Recognition of an archaeal cyclophilin-like protein by a helical minibinder

The target was a cyclophilin TM1367-like domain-containing protein from Archaea, represented by this sequence: MRALTSFSSIPIRFIVEGVGEAKGEFIRFLAPRTVNALVRILPFEGRAALLNGGVYFPVSINLGVEKAKRSVNSGLIAYWPMARSLCIFYKAAKTHTPVNPVGKVRDEDLNVFRQVKIGVKITVVKI

The starting binder had 64 residues: MLTKKEKKEEIKKILVGIMKELQAAENEVIKLGGAGDPIADSVLLPIFKARELTDKAFSVVDKN

Structure prediction before any mutation:
Amino acid sequence: MRALTSFSSIPIRFIVEGVGEAKGEFIRFLAPRTVNALVRILPFEGRAALLNGGVYFPVSINLGVEKAKRSVNSGLIAYWPMARSLCIFYKAAKTHTPVNPVGKVRDEDLNVFRQVKIGVKITVVKI
Amino acid sequence: MLTKKEKKEEIKKILVGIMKELQAAENEVIKLGGAGDPIADSVLLPIFKARELTDKAFSVVDKN
Repeated sequence: MRALTSFSSIPIRFIVEGVGEAKGEFIRFLAPRTVNALVRILPFEGRAALLNGGVYFPVSINLGVEKAKRSVNSGLIAYWPMARSLCIFYKAAKTHTPVNPVGKVRDEDLNVFRQVKIGVKITVVKI
Repeated sequence: MLTKKEKKEEIKKILVGIMKELQAAENEVIKLGGAGDPIADSVLLPIFKARELTDKAFSVVDKN
């Protein structure tokens, strides 16, 4: 897995306006089509909305479900087809509709997302 | 008299207000039906579209 993770894992940084930064990665084989589409539009940004145990913001891709699940764990990055949005979960939760897992945020950086208010800009950049 | 910069900041504040009201509407619609309820989802989809369009409007004001 080590050689494959160098191109199947894409290190990214979240820049959360007025709060701080968080490191994570997109992980291609979690949802290859969704991850490839997200990587293609990097860098991207949106204004935050709140979820149970997470935040989301609209992104410019429009994809359906791919290996989707409703039960999510802390640290998950997921694409939410219903809202055409990227989600970051800082707490285990059950989503309203299924989400495509696409990556993970580093555990030590999750507190950045707990501080997000509605309308805060979140920017995603490739490292 | 408000400058162009001050008018843009007022518009952005209004747009954030709209985002907050859309969040409130989302929360209330979820209360109508559980996860996957077709009627609640039929209301949520337009709410998410309105959120997407509000985000686009904010971006145009912010960048110009």

The site lay mostly on the target's strands, which carried Arg47, Leu50, Tyr56, Pro58, Trp80 and Arg84. Helical Met82 and Ala83 and the loop residues His96 and Ile118 also took part. Nothing was measured: all structures and effects on binding came from computation. Each candidate was made from the best design so far, called the parent.

The first candidate combined Q23M, F48Y and E52Q. In binder helix 1, Gln23 had hydrogen-bonded to the target's Leu50 backbone and touched Ile118. In helix 2, Phe48 had rested on target Trp80, Met82 and Ala83, while Glu52 formed a salt bridge with Arg84. Predicted affinity fell sharply. No reliable binding arrangement emerged, and the three swaps could not be judged separately.

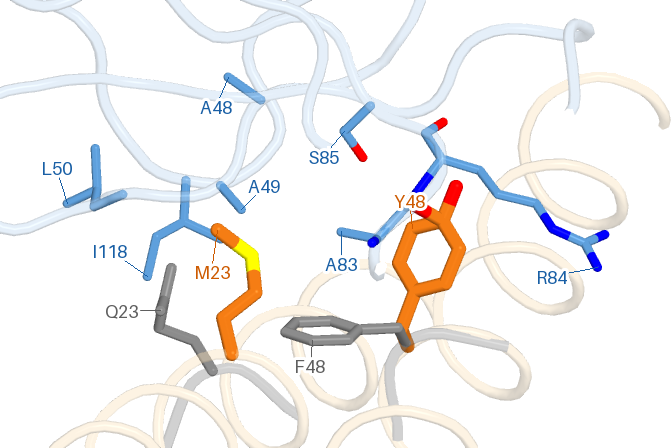
Q23M and F48Y near target Leu50, Ala83 and Ile118, with old side chains gray, new ones orange and target residues blue. The close-ups each come from a single predicted structure, whose polar contacts are dashed; a bond that most other predictions lack is treated as absent in the text.

K20D, D41Q and F48V came next. Besides Phe48, they replaced Lys20, which lay against target Ile118, and Asp41, which touched target Met82 and hydrogen-bonded to His96. The set was predicted to destabilize the complex greatly, leaving the binder's position uncertain. Loss of the aromatic ring was one possible cause.

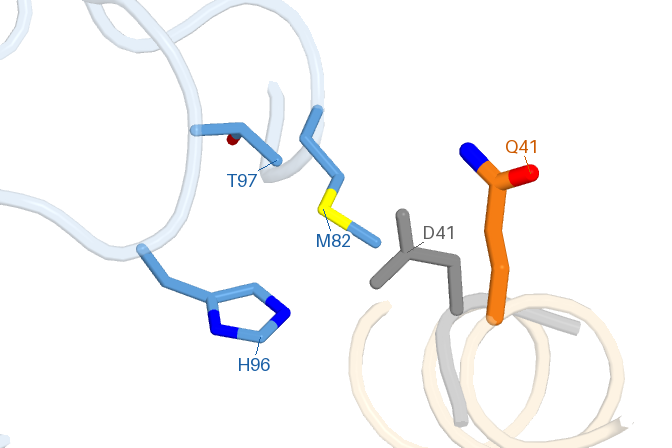
D41Q overlaid on the parent, near target Met82 and His96.

Another candidate carried A35L, L44I and F58K. Ala35, in the binder's loop, had touched target His96; along helix 2, Leu44 had met Met82 and His96, and Phe58 had met Arg47. Computed binding went far down. Without a dependable model of the complex, no single swap could be blamed.

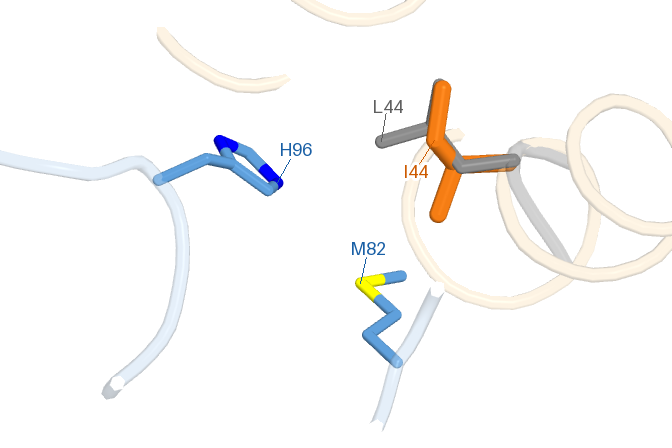
L44I overlaid on the parent, beside target Met82 and His96.

Q23F alone replaced the glutamine that bonded to the target's Leu50 backbone. It was expected to hurt badly, and the binder found no convincing placement. Phenylalanine cannot make that hydrogen bond, and its ring may also have crowded the site.

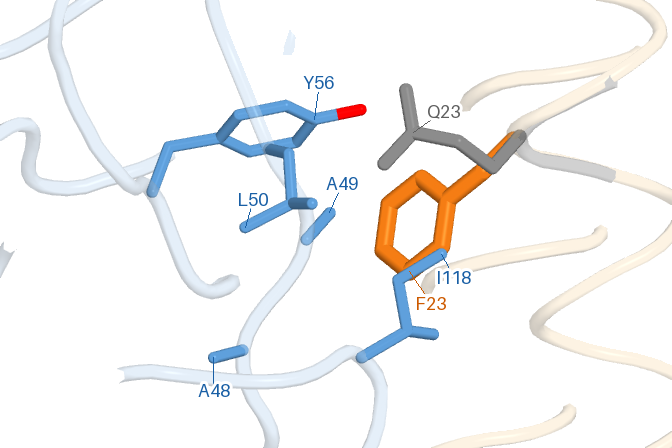
Q23F overlaid on the parent, near target Leu50 and Ile118.

F48N put a small amide where the ring had covered target Trp80, Met82 and Ala83. Predicted affinity fell steeply, with no trustworthy bound structure. This nonpolar patch probably needed a broad nonpolar partner.

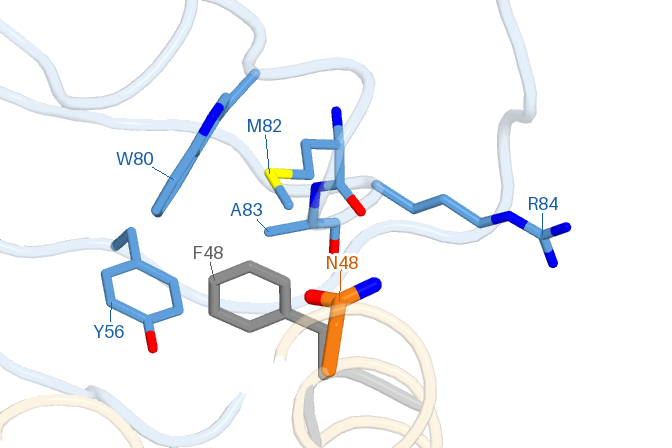
F48N overlaid on the parent, facing target Trp80, Met82 and Ala83.

D55N neutralized a helix 2 aspartate that hydrogen-bonded to the target's Arg47 backbone and leaned on Arg47 and Pro58. The swap was predicted to stabilize the complex, and this candidate became the parent. Asn55 kept those contacts, while binder Arg51 gained a hydrogen bond to target Tyr56 and contact with Pro58. An amide costs less to remove from water than a carboxylate and can also donate a hydrogen bond, which may have suited this stretch of backbone.

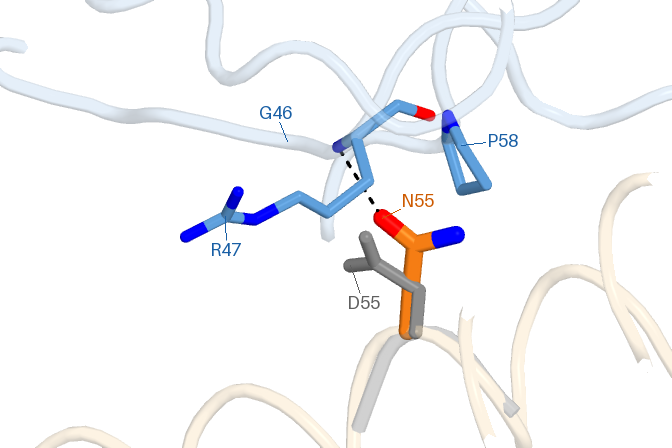
D55N beside target Arg47 and Pro58.

R51K changed the helix 2 arginine that lay across target Ala49, Tyr56 and Pro58. Computed binding went down. Lysine still touched Ala49 and bonded to Tyr56 but no longer packed against Tyr56 or Pro58, and binder Asn55 lost its packing with target Arg47. Arginine's flat guanidinium group seemed to supply shape as well as charge.

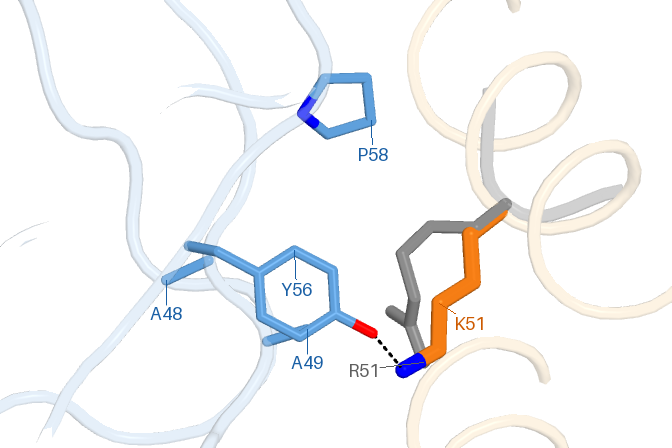
R51K among target Ala49, Tyr56 and Pro58.

L32I altered a helix 1 residue with no lasting target contact. It was predicted to be harmless, though no improvement, and the parent stayed. Isoleucine likewise remained out of contact.

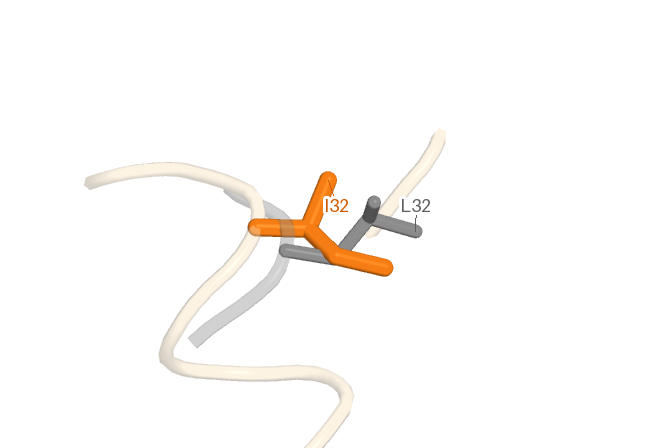
L32I, with no target residue near enough to show.

V29T added a hydroxyl at another helix 1 position off the interface. Predicted affinity held about level, and the swap was not kept. Threonine found no target partner, and binder Glu52 lost contact with target Pro58 at little apparent cost.

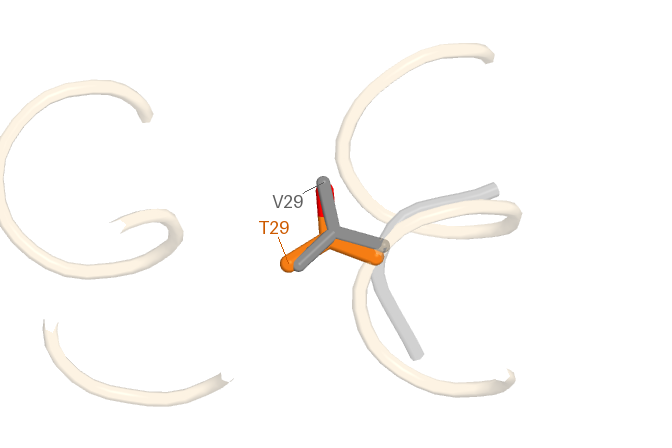
V29T, with no target residue within drawing range.

D41N removed the charge from the helix 2 aspartate touching target Met82 and His96. Computed binding was essentially unchanged, and the parent was retained. Asparagine preserved both contacts, including the hydrogen bond, and binder Gly36 gained a backbone-to-backbone bond with His96. The negative charge thus appeared dispensable.

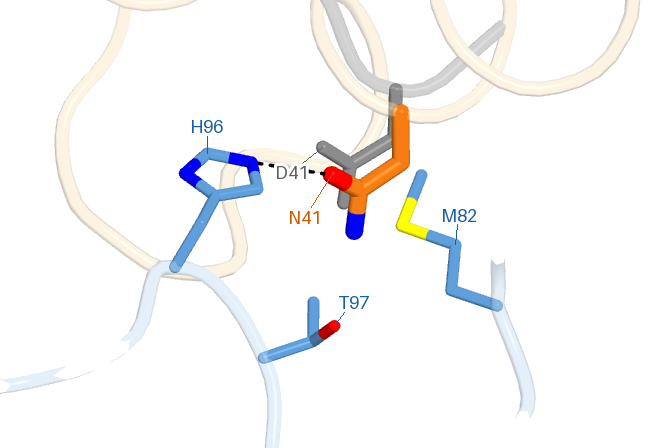
D41N next to target Met82 and His96.

Q23Y, R51I and N55F replaced three side chains that hydrogen-bonded to the target, at Leu50, Tyr56 and Arg47 respectively. The combination was predicted to be very harmful, and no clear docking resulted. Bulkier or greasier groups presumably could not stand in for those directional bonds.

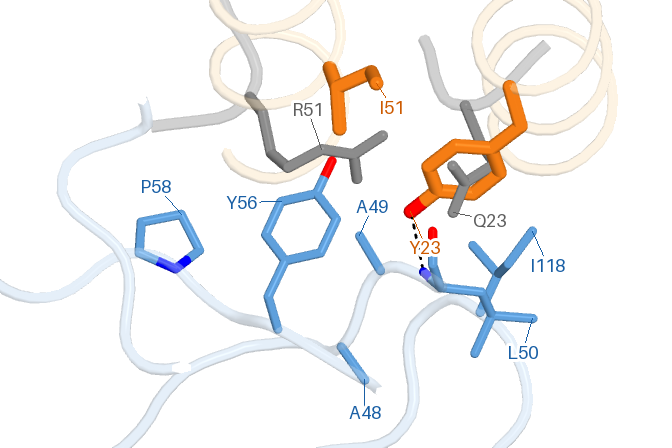
Q23Y and R51I near target Leu50, Tyr56 and Pro58.

F48K exchanged the ring over target Trp80, Met82 and Ala83 for a flexible, charged chain. Computed binding dropped greatly, and the binder could not be placed reliably. As with asparagine, lost nonpolar cover was the likely reason.

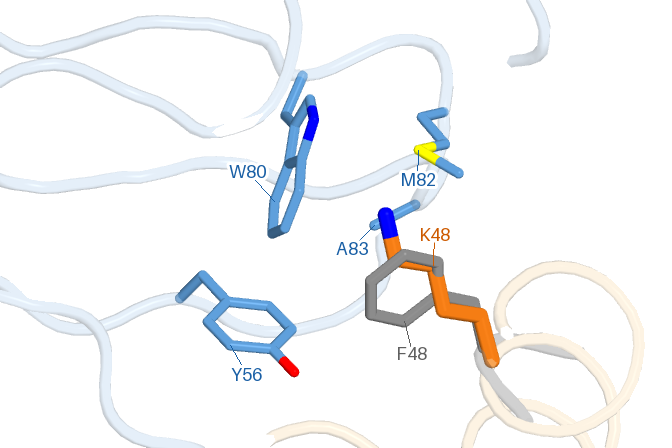
F48K overlaid on the parent, by target Trp80 and Met82.

V16W, A35Q and D41G were tried together. Val16 in helix 1 had grazed target Ile118 and Gly119, Ala35 had touched His96, and Asp41 had engaged Met82 and His96. The swaps were expected to hurt severely. The binder shifted: Trp16 settled against Ile118, Gln35 made no steady contact, and Gly41 scarcely reached Met82. Binder Ile30 and Gln23 gained contacts, but Met19, Lys20 and Leu45 lost theirs. The large indole may have displaced the helix while glycine released the bond to His96.

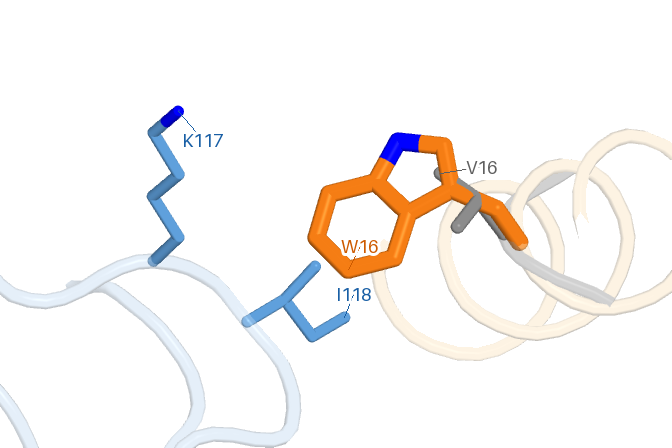
V16W near target Lys117 and Ile118, with the parent overlaid on the candidate.

L45N, F48W and R51E all fell in helix 2, where Leu45 and Phe48 had shared target Met82 and Arg51 had bonded to Tyr56. Predicted affinity fell far below the parent's, with no well-defined complex. Lost nonpolar contact, an oversized ring or the reversed charge could each have contributed.

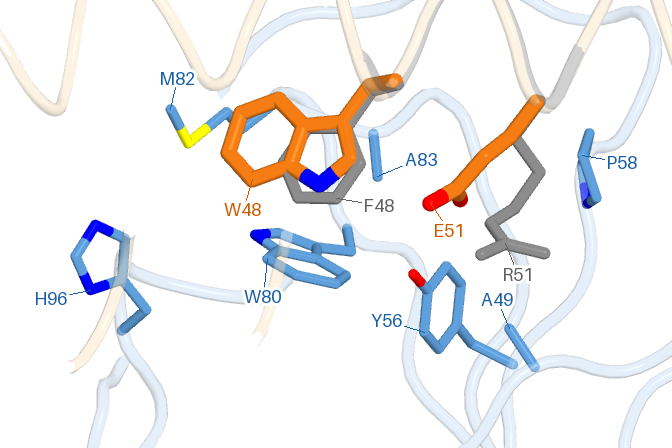
F48W and R51E overlaid on the parent, near target Tyr56, Trp80 and Met82.

M19L was combined with L32I and P46L. Met19 in helix 1 had rested on target Arg47, whereas Leu32 and the helix 2 residue Pro46 had no persistent target contact. The set was predicted to be helpful, and all three swaps passed into the new parent. Leu19 only brushed target Arg47, Ile118 and Gly119, and the other two stayed out of contact. Like charges also drew close, binder Lys12 to Arg47 and binder Asp62 to Glu45, so the contacts did not explain the gain. Removing a proline may have steadied helix 2, but only L32I had been tried alone.

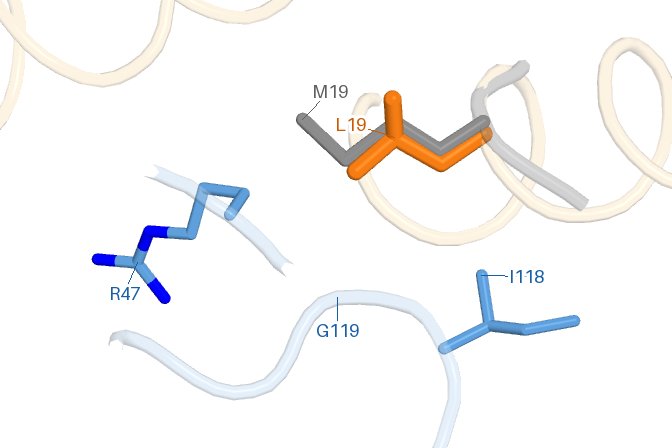
M19L beside target Arg47, Ile118 and Gly119.

K20F, Q23V and F48L changed two neighbors of target Ile118 and the ring on the Trp80 patch. They were predicted to destabilize the complex strongly, and its geometry became uncertain. Valine could not reproduce glutamine's hydrogen bond, and leucine may have covered the patch less fully.

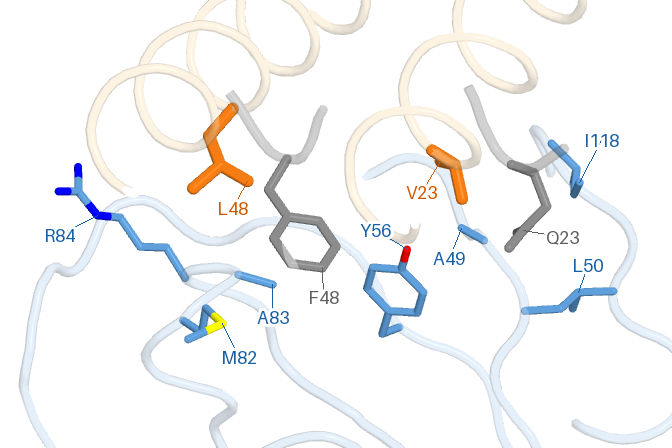
F48L and Q23V near target Leu50, Met82 and Ile118.

A35I, D41H and K49G followed. Ala35 now only skimmed target His96, Asp41 still bonded to it, and Lys49 in helix 2 sat near the like-charged target Arg84. Predicted affinity hardly moved, and the parent stood. Ile35 lightly touched target Arg70 and His96, His41 kept Met82 but lost the hydrogen bond, and Gly49 had no regular contact. Either that bond mattered little or relief of repulsion offset its loss.

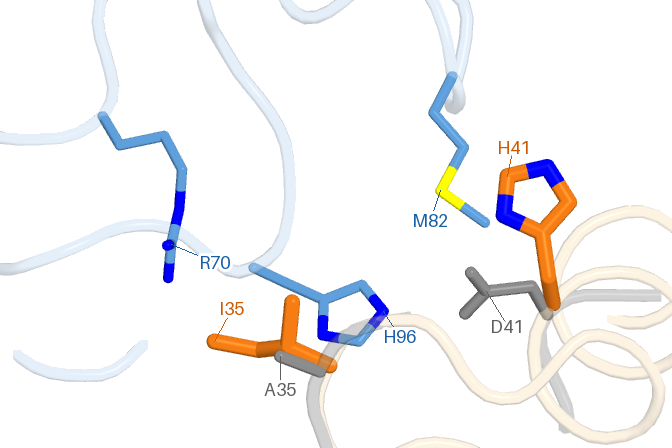
D41H and A35I near target Arg70, Met82 and His96.

L19F enlarged the leucine that brushed target Arg47, Ile118 and Gly119. Computed binding went down by a wide margin. Phenylalanine packed against all three, so the contacts alone did not account for the result. A rigid ring may have fitted less comfortably than leucine or methionine.

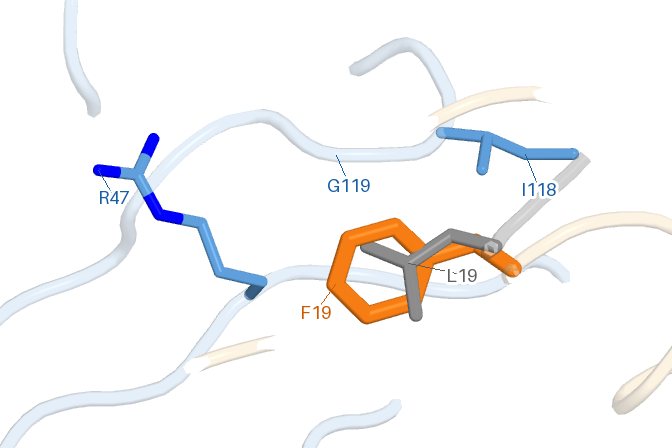
L19F among target Arg47, Ile118 and Gly119.

The best design carried M19L, L32I, P46L and D55N, and its predicted binding was far better than that of the start: MLTKKEKKEEIKKILVGILKELQAAENEVIKIGGAGDPIADSVLLLIFKARELTNKAFSVVDKN

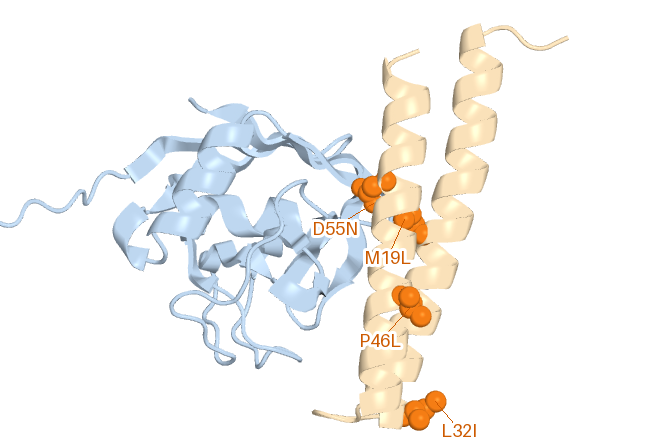
The final complex, with the target pale blue, the binder pale orange and the changed side chains as orange spheres.

Against this target, the predictions favored a nonpolar center accompanied by well-placed hydrogen bonds. Binder Phe48 covered target Trp80, Met82 and Ala83, with Leu44 and Leu45 alongside on Met82. Amides at binder positions 23 and 55 bonded to the target's backbone at Leu50 and Arg47, and arginine was preferred to lysine at position 51, over Tyr56 and Pro58. Binder Glu52 and Asp62 formed salt bridges with target Arg84 and Arg47, though their worth was never isolated.

The predictions disfavored asparagine or lysine at binder position 48, and no candidate lacking phenylalanine there fared well. They also argued against phenylalanine at positions 19 and 23, even where it added contact. Position 41 did not need its charge, and positions 29 and 32, away from the target, tolerated conservative swaps.